# Refining a minibinder against the Ljunganvirus 1 helicase domain

The target was the SF3 helicase domain of the Ljunganvirus 1 genome polyprotein. Its binding site combined the exposed edge of a β-strand with a largely hydrophobic surface along a neighbouring helix.

Target sequence: YSEMMRVNVRVPANTDLTRLEPIGIWVSSEPGQGKSFFTHMLSTCLLKSCNLEGIYTNPTGSEFMDGYIGQDIHIIDDAGQNREEKDLALLCQCISSVPFTVPMADLTEKGTFYTSKIVIATTNKFDFTSMVLTDPAALERRFPFHLRIRAVASYSRNNKLD

Starting binder, 64 residues: MREVEIVVALKLNDDDDGPPFVVTLRYRRPLSPASLSRLTADDGEVSMGDLVDVIVEQFREQRR

Predicted starting complex, target first:
Amino acid sequence: YSEMMRVNVRVPANTDLTRLEPIGIWVSSEPGQGKSFFTHMLSTCLLKSCNLEGIYTNPTGSEFMDGYIGQDIHIIDDAGQNREEKDLALLCQCISSVPFTVPMADLTEKGTFYTSKIVIATTNKFDFTSMVLTDPAALERRFPFHLRIRAVASYSRNNKLD
Amino acid sequence: MREVEIVVALKLNDDDDGPPFVVTLRYRRPLSPASLSRLTADDGEVSMGDLVDVIVEQFREQRR
């Protein structure tokens, strides 16, 4: 009986289990409305306001994240634009509490953990049901902020004459 | 989700205004009085910094 009491049954504290889930921001617009410019200005302001460093933007059409070094803001441009579910799966991996290493083509970069704190996904789609075939709720919960934008063509003449 | 429409002005250079954006902001939690004040200027025009401050406040509330 005393030998059974020598077995260490303590579970380590949360030192190796999870990470904080990044904050998801969804940005949508029709094409040609300045979405990329708006997104980069938003990101710059977020870095300053949150005292964060680094912006990583996924290469267009690539499933690999070469050049990722743990930048605090991660931009995923044109999310859900292709017919393949890989883009959405990566997005759901990024915005979770489960640790993962980012996909790299270069062997010298393999093994890099994902540590970004803010994810900004951009798209030309206005709602999740037009993008996601299997589980729109899973994607929607990851993005508690949605920004739908359009540029104002005649702003200075119409708005300031009053 | 809740929703508000605002006009966000960007100051691109010294005194030159860039084109503004109409932004429909959807969010889950009610905005604080301070955040509401940031978004309800007389002409509905806010800065990118004001928009960011509203977003950051909501994230800090969610992480409690």

The binder's second strand paired with the target's edge, forming backbone hydrogen bonds to His146, Arg148, Arg150 and Val152. Its second helix lay along target residues Phe38 to Cys50 and reached Ile23 and Phe145. All structures and binding effects described here were computed, so they are plausible estimates rather than measurements.

## 1. Thr24 to Asp

Binder Thr24 shared a backbone hydrogen bond with target Arg148. When Asp was introduced, the prediction was for probably looser binding, and the starting design remained the running best. Asp24 kept the bond and added a salt bridge to target Arg150. Aspartate's low strand propensity may have outweighed that attraction.

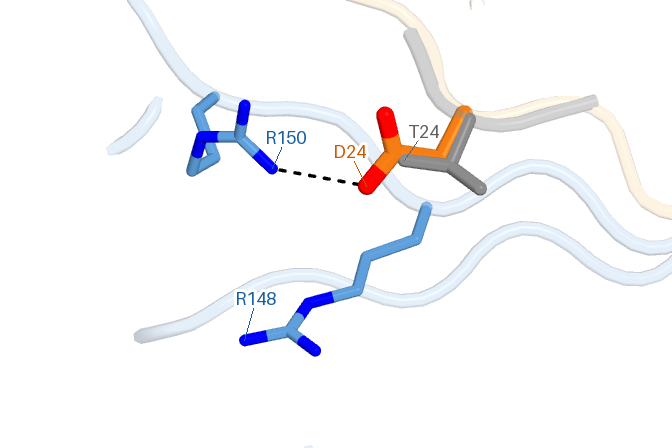
Binder Thr24 to Asp beside target Arg148 and Arg150, with the old side chain gray, the new one orange and target residues blue. The close-ups each come from a single predicted structure, whose polar contacts are dashed; only those that persist from model to model count as bonds in the text.

## 2. Asp53 to His and Val56 to Asp

On the binder's second helix, Asp53 grazed target Ser49 and Val56 rested against target Cys50. For predicted binding, the pair was inconsequential, and it was not kept. His53 made no steady contact, while Asp56 still met Cys50, suggesting that this position was exposed enough to tolerate a charge.

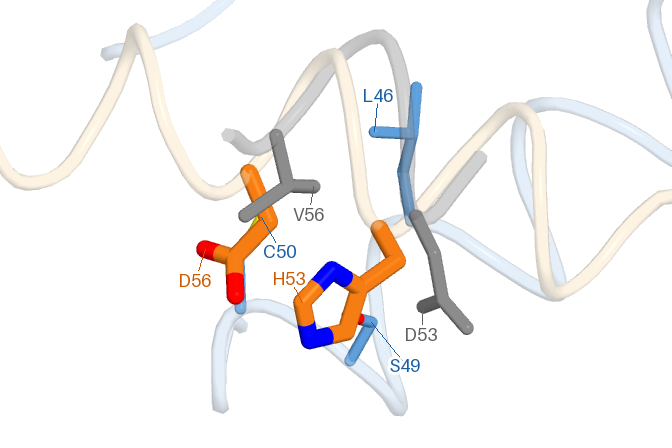
Binder Val56 to Asp and Asp53 to His near target Leu46, Ser49 and Cys50.

## 3. Val23 to Glu, Arg28 to Phe and Val52 to Trp

In the binder, strand residue Val23 touched target Phe38, Leu147 and Ile149, loop residue Arg28 touched target Pro144, and helix residue Val52 touched target Cys45 and Leu46. The expected effect on affinity was severely detrimental, and the mutant was discarded. It could not be placed reliably on the target. A buried charge at 23 or excess bulk at 52 could have been responsible, but neither was tested alone.

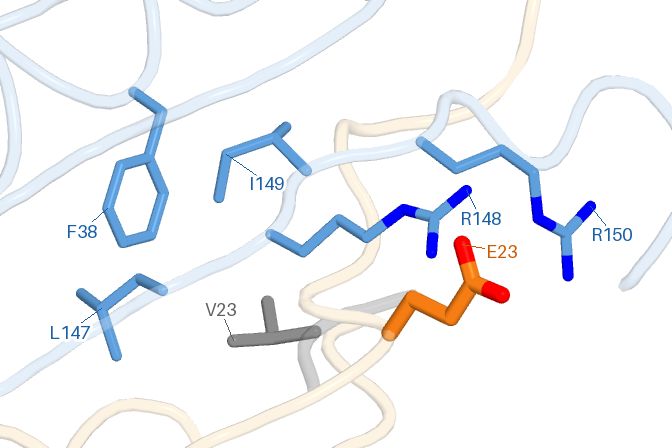
Binder Val23 to Glu near target Phe38, Leu147 and Ile149.

## 4. Phe21 to Gly and Leu25 to Tyr

On the binder's pairing strand, Phe21 nestled among target Gly34, Phe37, Phe38, Ile149 and Ala151, while Leu25 met target Leu147. With these mutations, modelled binding weakened greatly, and both were rejected. The binder shifted, Gly21 only brushed target Arg150, and Tyr25 lay against target Phe145. Removing the phenyl ring plausibly emptied a hydrophobic pocket, although the tyrosine may also have contributed.

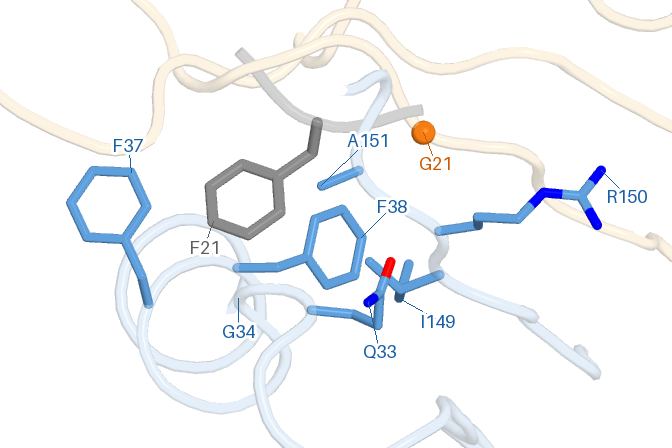
Binder Phe21 to Gly near target Gly34, Phe37, Phe38, Ile149 and Ala151.

## 5. Arg63 to Leu

Arg63, near the binder's C-terminus, scarcely reached target Leu20. Introduced there, Leu gave a predicted affinity that was conserved, and the running best stood. Leu63 settled against Leu20, but this hydrophobic contact was perhaps too peripheral to matter.

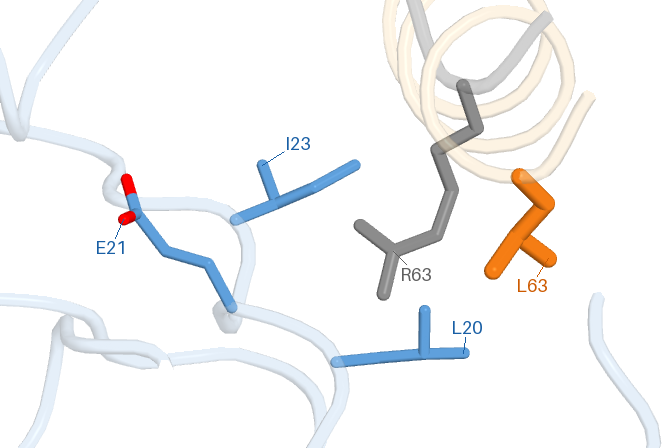
Binder Arg63 to Leu near target Leu20, Glu21 and Ile23.

## 6. Val52 to Met

Binder Val52 faced Cys45 and Leu46 on the target helix. When Met was introduced, looser binding was predicted, and Val was retained. Met52 touched the same residues, but binder Phe21 lost contact with target Phe37 and Phe38. The longer side chain may have wedged the helices apart, disturbing packing some distance away.

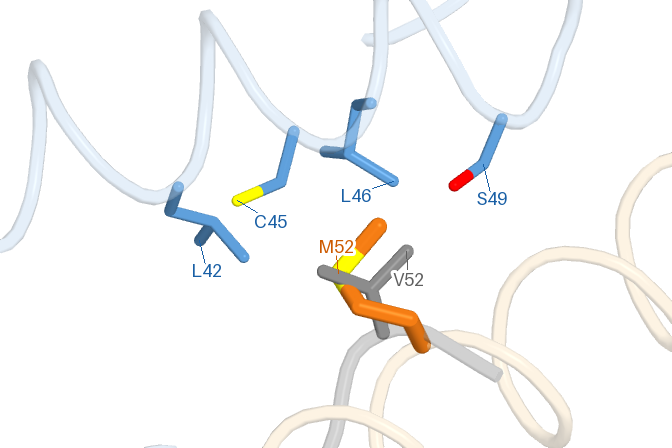
Binder Val52 to Met near target Leu42, Cys45, Leu46 and Ser49.

## 7. Phe21 to Leu and Arg26 to His

Binder Phe21 filled the pocket beside target Phe37 and Phe38, and Arg26, on the same strand, bonded to the backbone of target His146. For computed binding, the pair was harmful and was dropped. His26 kept the bond and also leaned on His146. Leu21 retained target Phe38, Ile149 and Ala151 but lost Gly34 and Phe37, so incomplete filling of the pocket was a likely, though unisolated, cause.

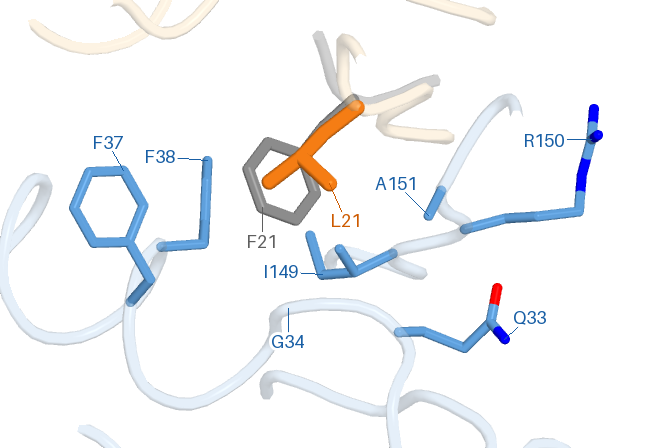
Binder Phe21 to Leu near target Gly34, Phe37, Phe38 and Ile149.

## 8. Phe21 to Leu and Val23 to Trp

Binder Phe21 and Val23 projected from the same face of the strand, both touching target Phe38 and Ile149. The predicted effect on affinity was detrimental, and neither mutation was kept. Trp23 preserved valine's contacts, but Leu21 reached neither target Phe37 nor Phe38. A large ring at 23 apparently could not replace the one removed from 21.

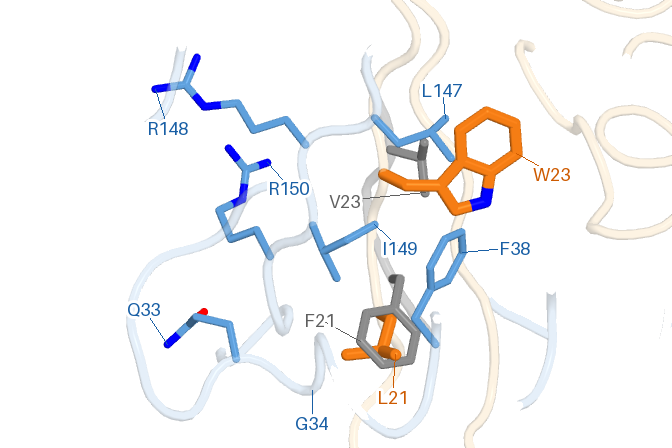
Binder Phe21 to Leu and Val23 to Trp near target Gly34, Phe38, Leu147 and Ile149.

## 9. Leu25 to Ile and Glu45 to Val

Binder Leu25 lay against target Leu147, while Glu45, on the binder's third strand, skimmed target Asn159. With these mutations, predicted binding improved slightly, and the mutant became the running best. Ile25 still met Leu147, and Val45 had no lasting target contact. Both new residues were β-branched and may have steadied their strands, but their contributions could not be separated.

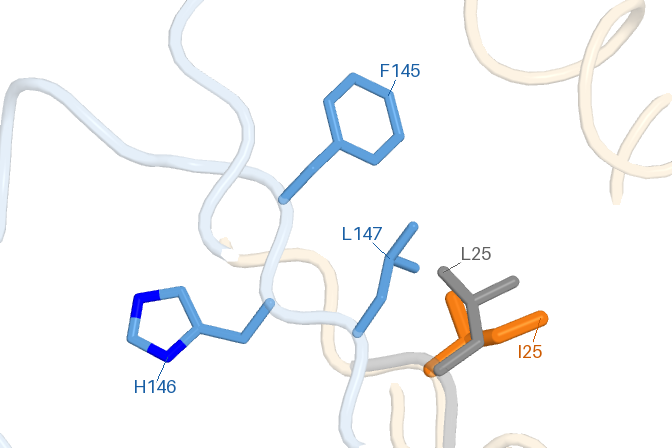
Binder Leu25 to Ile near target Phe145, His146 and Leu147.

## 10. Thr24 to Asp, Val52 to Ala and Phe59 to Tyr

Binder Thr24 paired with target Arg148, and binder Val52 touched target Cys45 and Leu46. Further along the binder helix, Phe59 sat among target Ile23, Cys50, Leu52, Lys117 and Ile118. Introduced together, the mutations left expected affinity about the same and were not adopted. Asp24 and Ala52 kept their predecessors' contacts, while Tyr59 retained only Ile23 and Lys117. Small opposing effects may have cancelled.

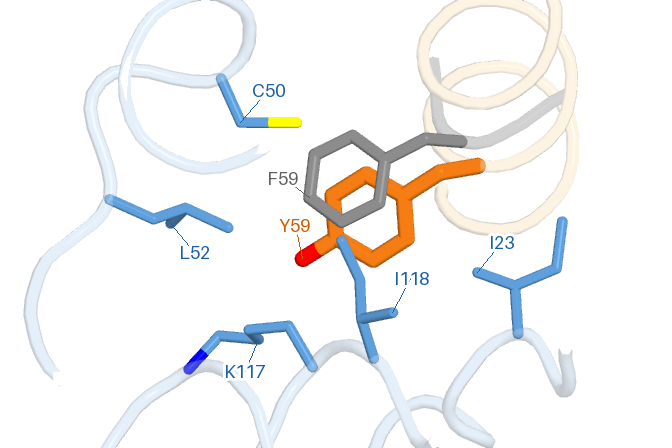
Binder Phe59 to Tyr near target Ile23, Cys50, Leu52, Lys117 and Ile118.

## 11. Val22 to Tyr, Tyr27 to Trp and Phe59 to Leu

On the binder strand, Val22 paired with target Arg150, and Tyr27 touched target Pro144 and Phe145. Binder Phe59 occupied the pocket beside target Ile23. When all three were replaced, looser binding was predicted, and the running best stood. Tyr22 kept its pairing and added target Val152, but Trp27 lost Pro144, and Leu59 reached only target Ile23 and Ile118. An underfilled pocket at 59 or crowding at 27 could have explained the loss.

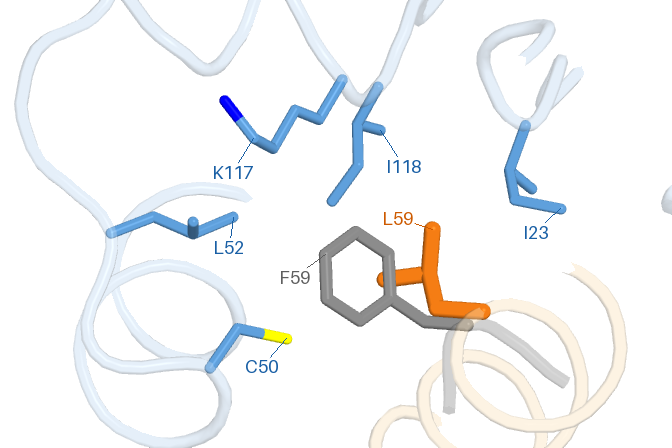
Binder Phe59 to Leu near target Ile23, Cys50, Leu52, Lys117 and Ile118.

## 12. Pro20 to Ala

Binder Pro20, at the start of the pairing strand, bonded to the backbone of target Val152 and touched target Tyr155. For predicted binding, Ala was beneficial, and this mutant became the running best. Ala20 kept both interactions, while binder Leu12, Pro19 and Val23 gained contacts with target Tyr155, Val152 and Phe38, respectively. Removing proline's constraining ring probably let the strand settle more closely.

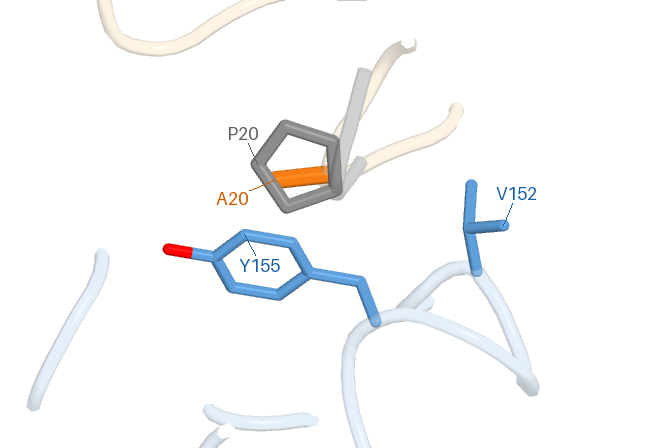
Binder Pro20 to Ala near target Val152 and Tyr155.

## 13. Ile25 to Leu and Tyr27 to Phe

Binder Ile25 met target Leu147, and binder Tyr27 met target Pro144 and Phe145. The computed effect on affinity was slightly detrimental, so the pair was set aside. Leu25 kept Leu147, while Phe27 touched only Phe145. The result was consistent with a modest preference for β-branching at 25, although the lost hydroxyl at 27 may also have mattered.

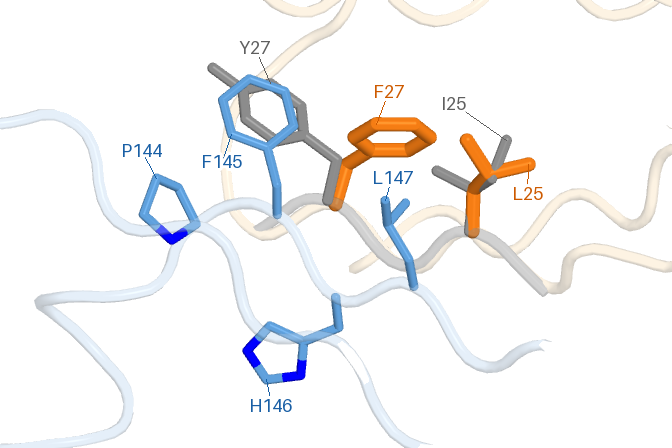
Binder Tyr27 to Phe and Ile25 to Leu near target Pro144, Phe145 and Leu147.

## 14. Gly18 to Glu, Val52 to Ala and Val56 to Ala

Gly18, in a binder loop, had no steady target contact. On the binder helix, Val52 touched target Cys45 and Leu46, and Val56 touched target Cys50. With these mutations, modelled binding improved slightly, and all three entered the running best.

Glu18 found no stable partner, Ala52 kept valine's contacts, and Ala56 met target Ser49. Binder Asp53 gained a hydrogen bond to Ser49, and binder Leu51 and Ile55 reached target Leu42. Smaller side chains may have let the helices approach, which would fit the setback with Met52, but no single mutation could be credited.

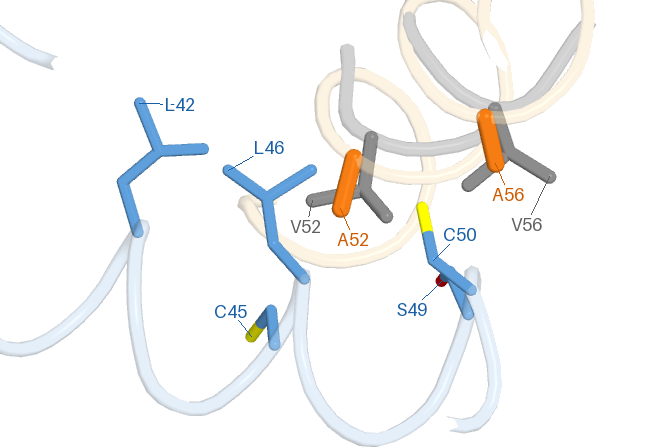
Binder Val52 to Ala and Val56 to Ala near target Leu42, Cys45, Leu46, Ser49 and Cys50.

## 15. Leu51 to Tyr

From the binder helix, Leu51 bridged target Leu42 and Leu147. Introduced there, Tyr gave a predicted affinity that was severely compromised, and it was rejected. Tyr51 touched only Leu147, and binder Ile55 also lost Leu42. The space between the target's helix and strand was probably too tight and nonpolar for a rigid ring bearing a hydroxyl.

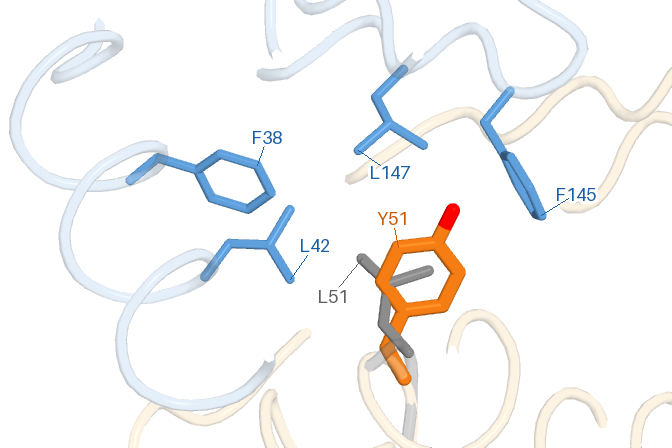
Binder Leu51 to Tyr near target Phe38, Leu42, Phe145 and Leu147.

## 16. Phe59 to Tyr

Binder Phe59 contacted target Ile23, Cys50, Leu52, Lys117 and Ile118. When Tyr was introduced alone, steady binding was predicted, and Phe was retained. Tyr59 preserved all these contacts, suggesting that the pocket accepted either ring and gained little from the hydroxyl.

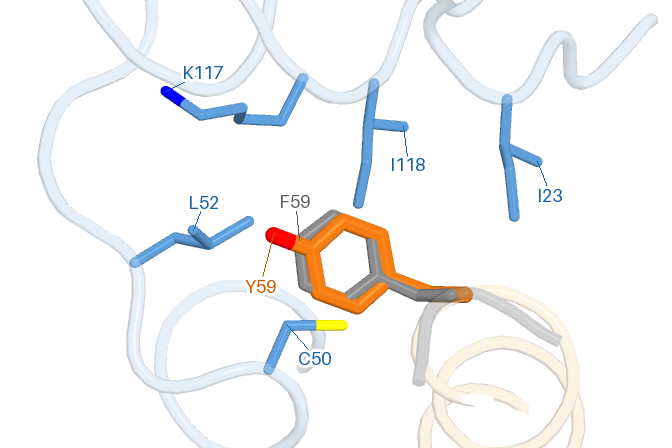
Binder Phe59 to Tyr beside target Ile23, Cys50, Leu52, Lys117 and Ile118.

## 17. Tyr27 to Val

Binder Tyr27, at the end of the pairing strand, lay against target Pro144 and Phe145. For predicted binding, Val was beneficial, and the mutant became the running best. Val27 touched only Phe145, so the contacts did not explain the gain. Trp and Phe had also lost Pro144, in mutants that fared worse, so valine's compact, strand-favoring shape may have made the difference.

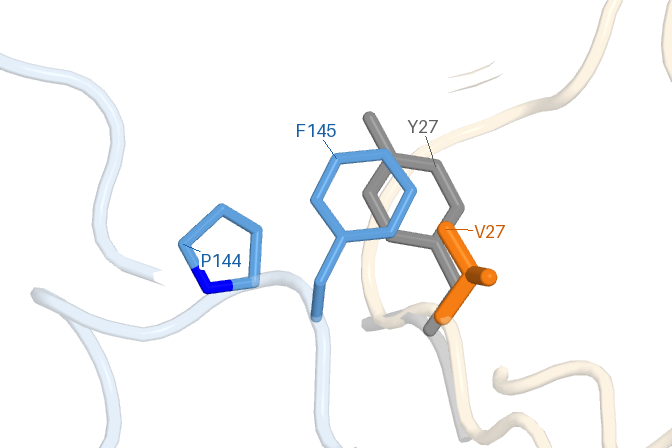
Binder Tyr27 to Val near target Pro144 and Phe145.

## The final design and the target's preferences

Mutant 17 was the overall best and was predicted to bind far better than the starting design. It carried Gly18 to Glu, Pro20 to Ala, Leu25 to Ile, Tyr27 to Val, Glu45 to Val, Val52 to Ala and Val56 to Ala.

Final sequence: MREVEIVVALKLNDDDDEPAFVVTIRVRRPLSPASLSRLTADDGVVSMGDLADVIAEQFREQRR

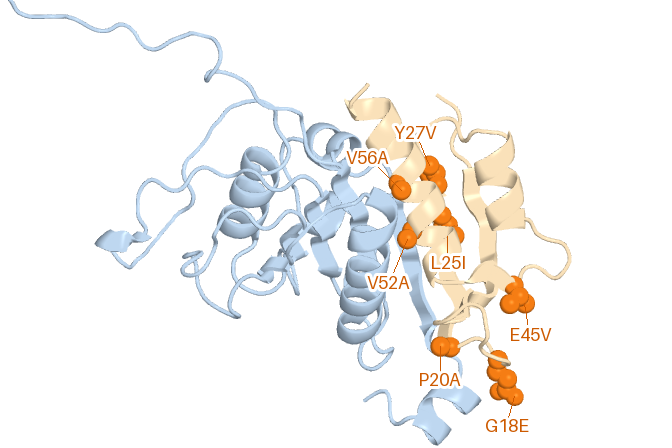
The whole final complex, with the target pale blue, the binder pale orange and side chains that differ from the start as orange spheres.

The predictions favored a binder strand paired through its backbone, at positions 20, 22, 24 and 26, with the target edge from His146 to Val152. Ala was preferred to Pro at 20, and Asp at 24 offered no advantage even when it formed a salt bridge. On the strand's packing face, the favored pattern was Phe21 against target Phe37 and Phe38, followed by compact, β-branched hydrophobic residues at 23, 25 and 27. Of these, only Val27 was supported by a single mutation, but every mutant that shrank Phe21 or put charge or bulk at 23 fared worse.

On the binder helix, the predictions favored Leu51 between target Leu42 and Leu147, small residues at 52 and perhaps 56, and Phe or Tyr at 59 in the pocket beside target Ile23. Binder Met48 and Ile55 added hydrophobic contacts but were never varied. The clearest thing to avoid was added bulk where the helices met, as with Tyr at binder position 51 or Met at 52.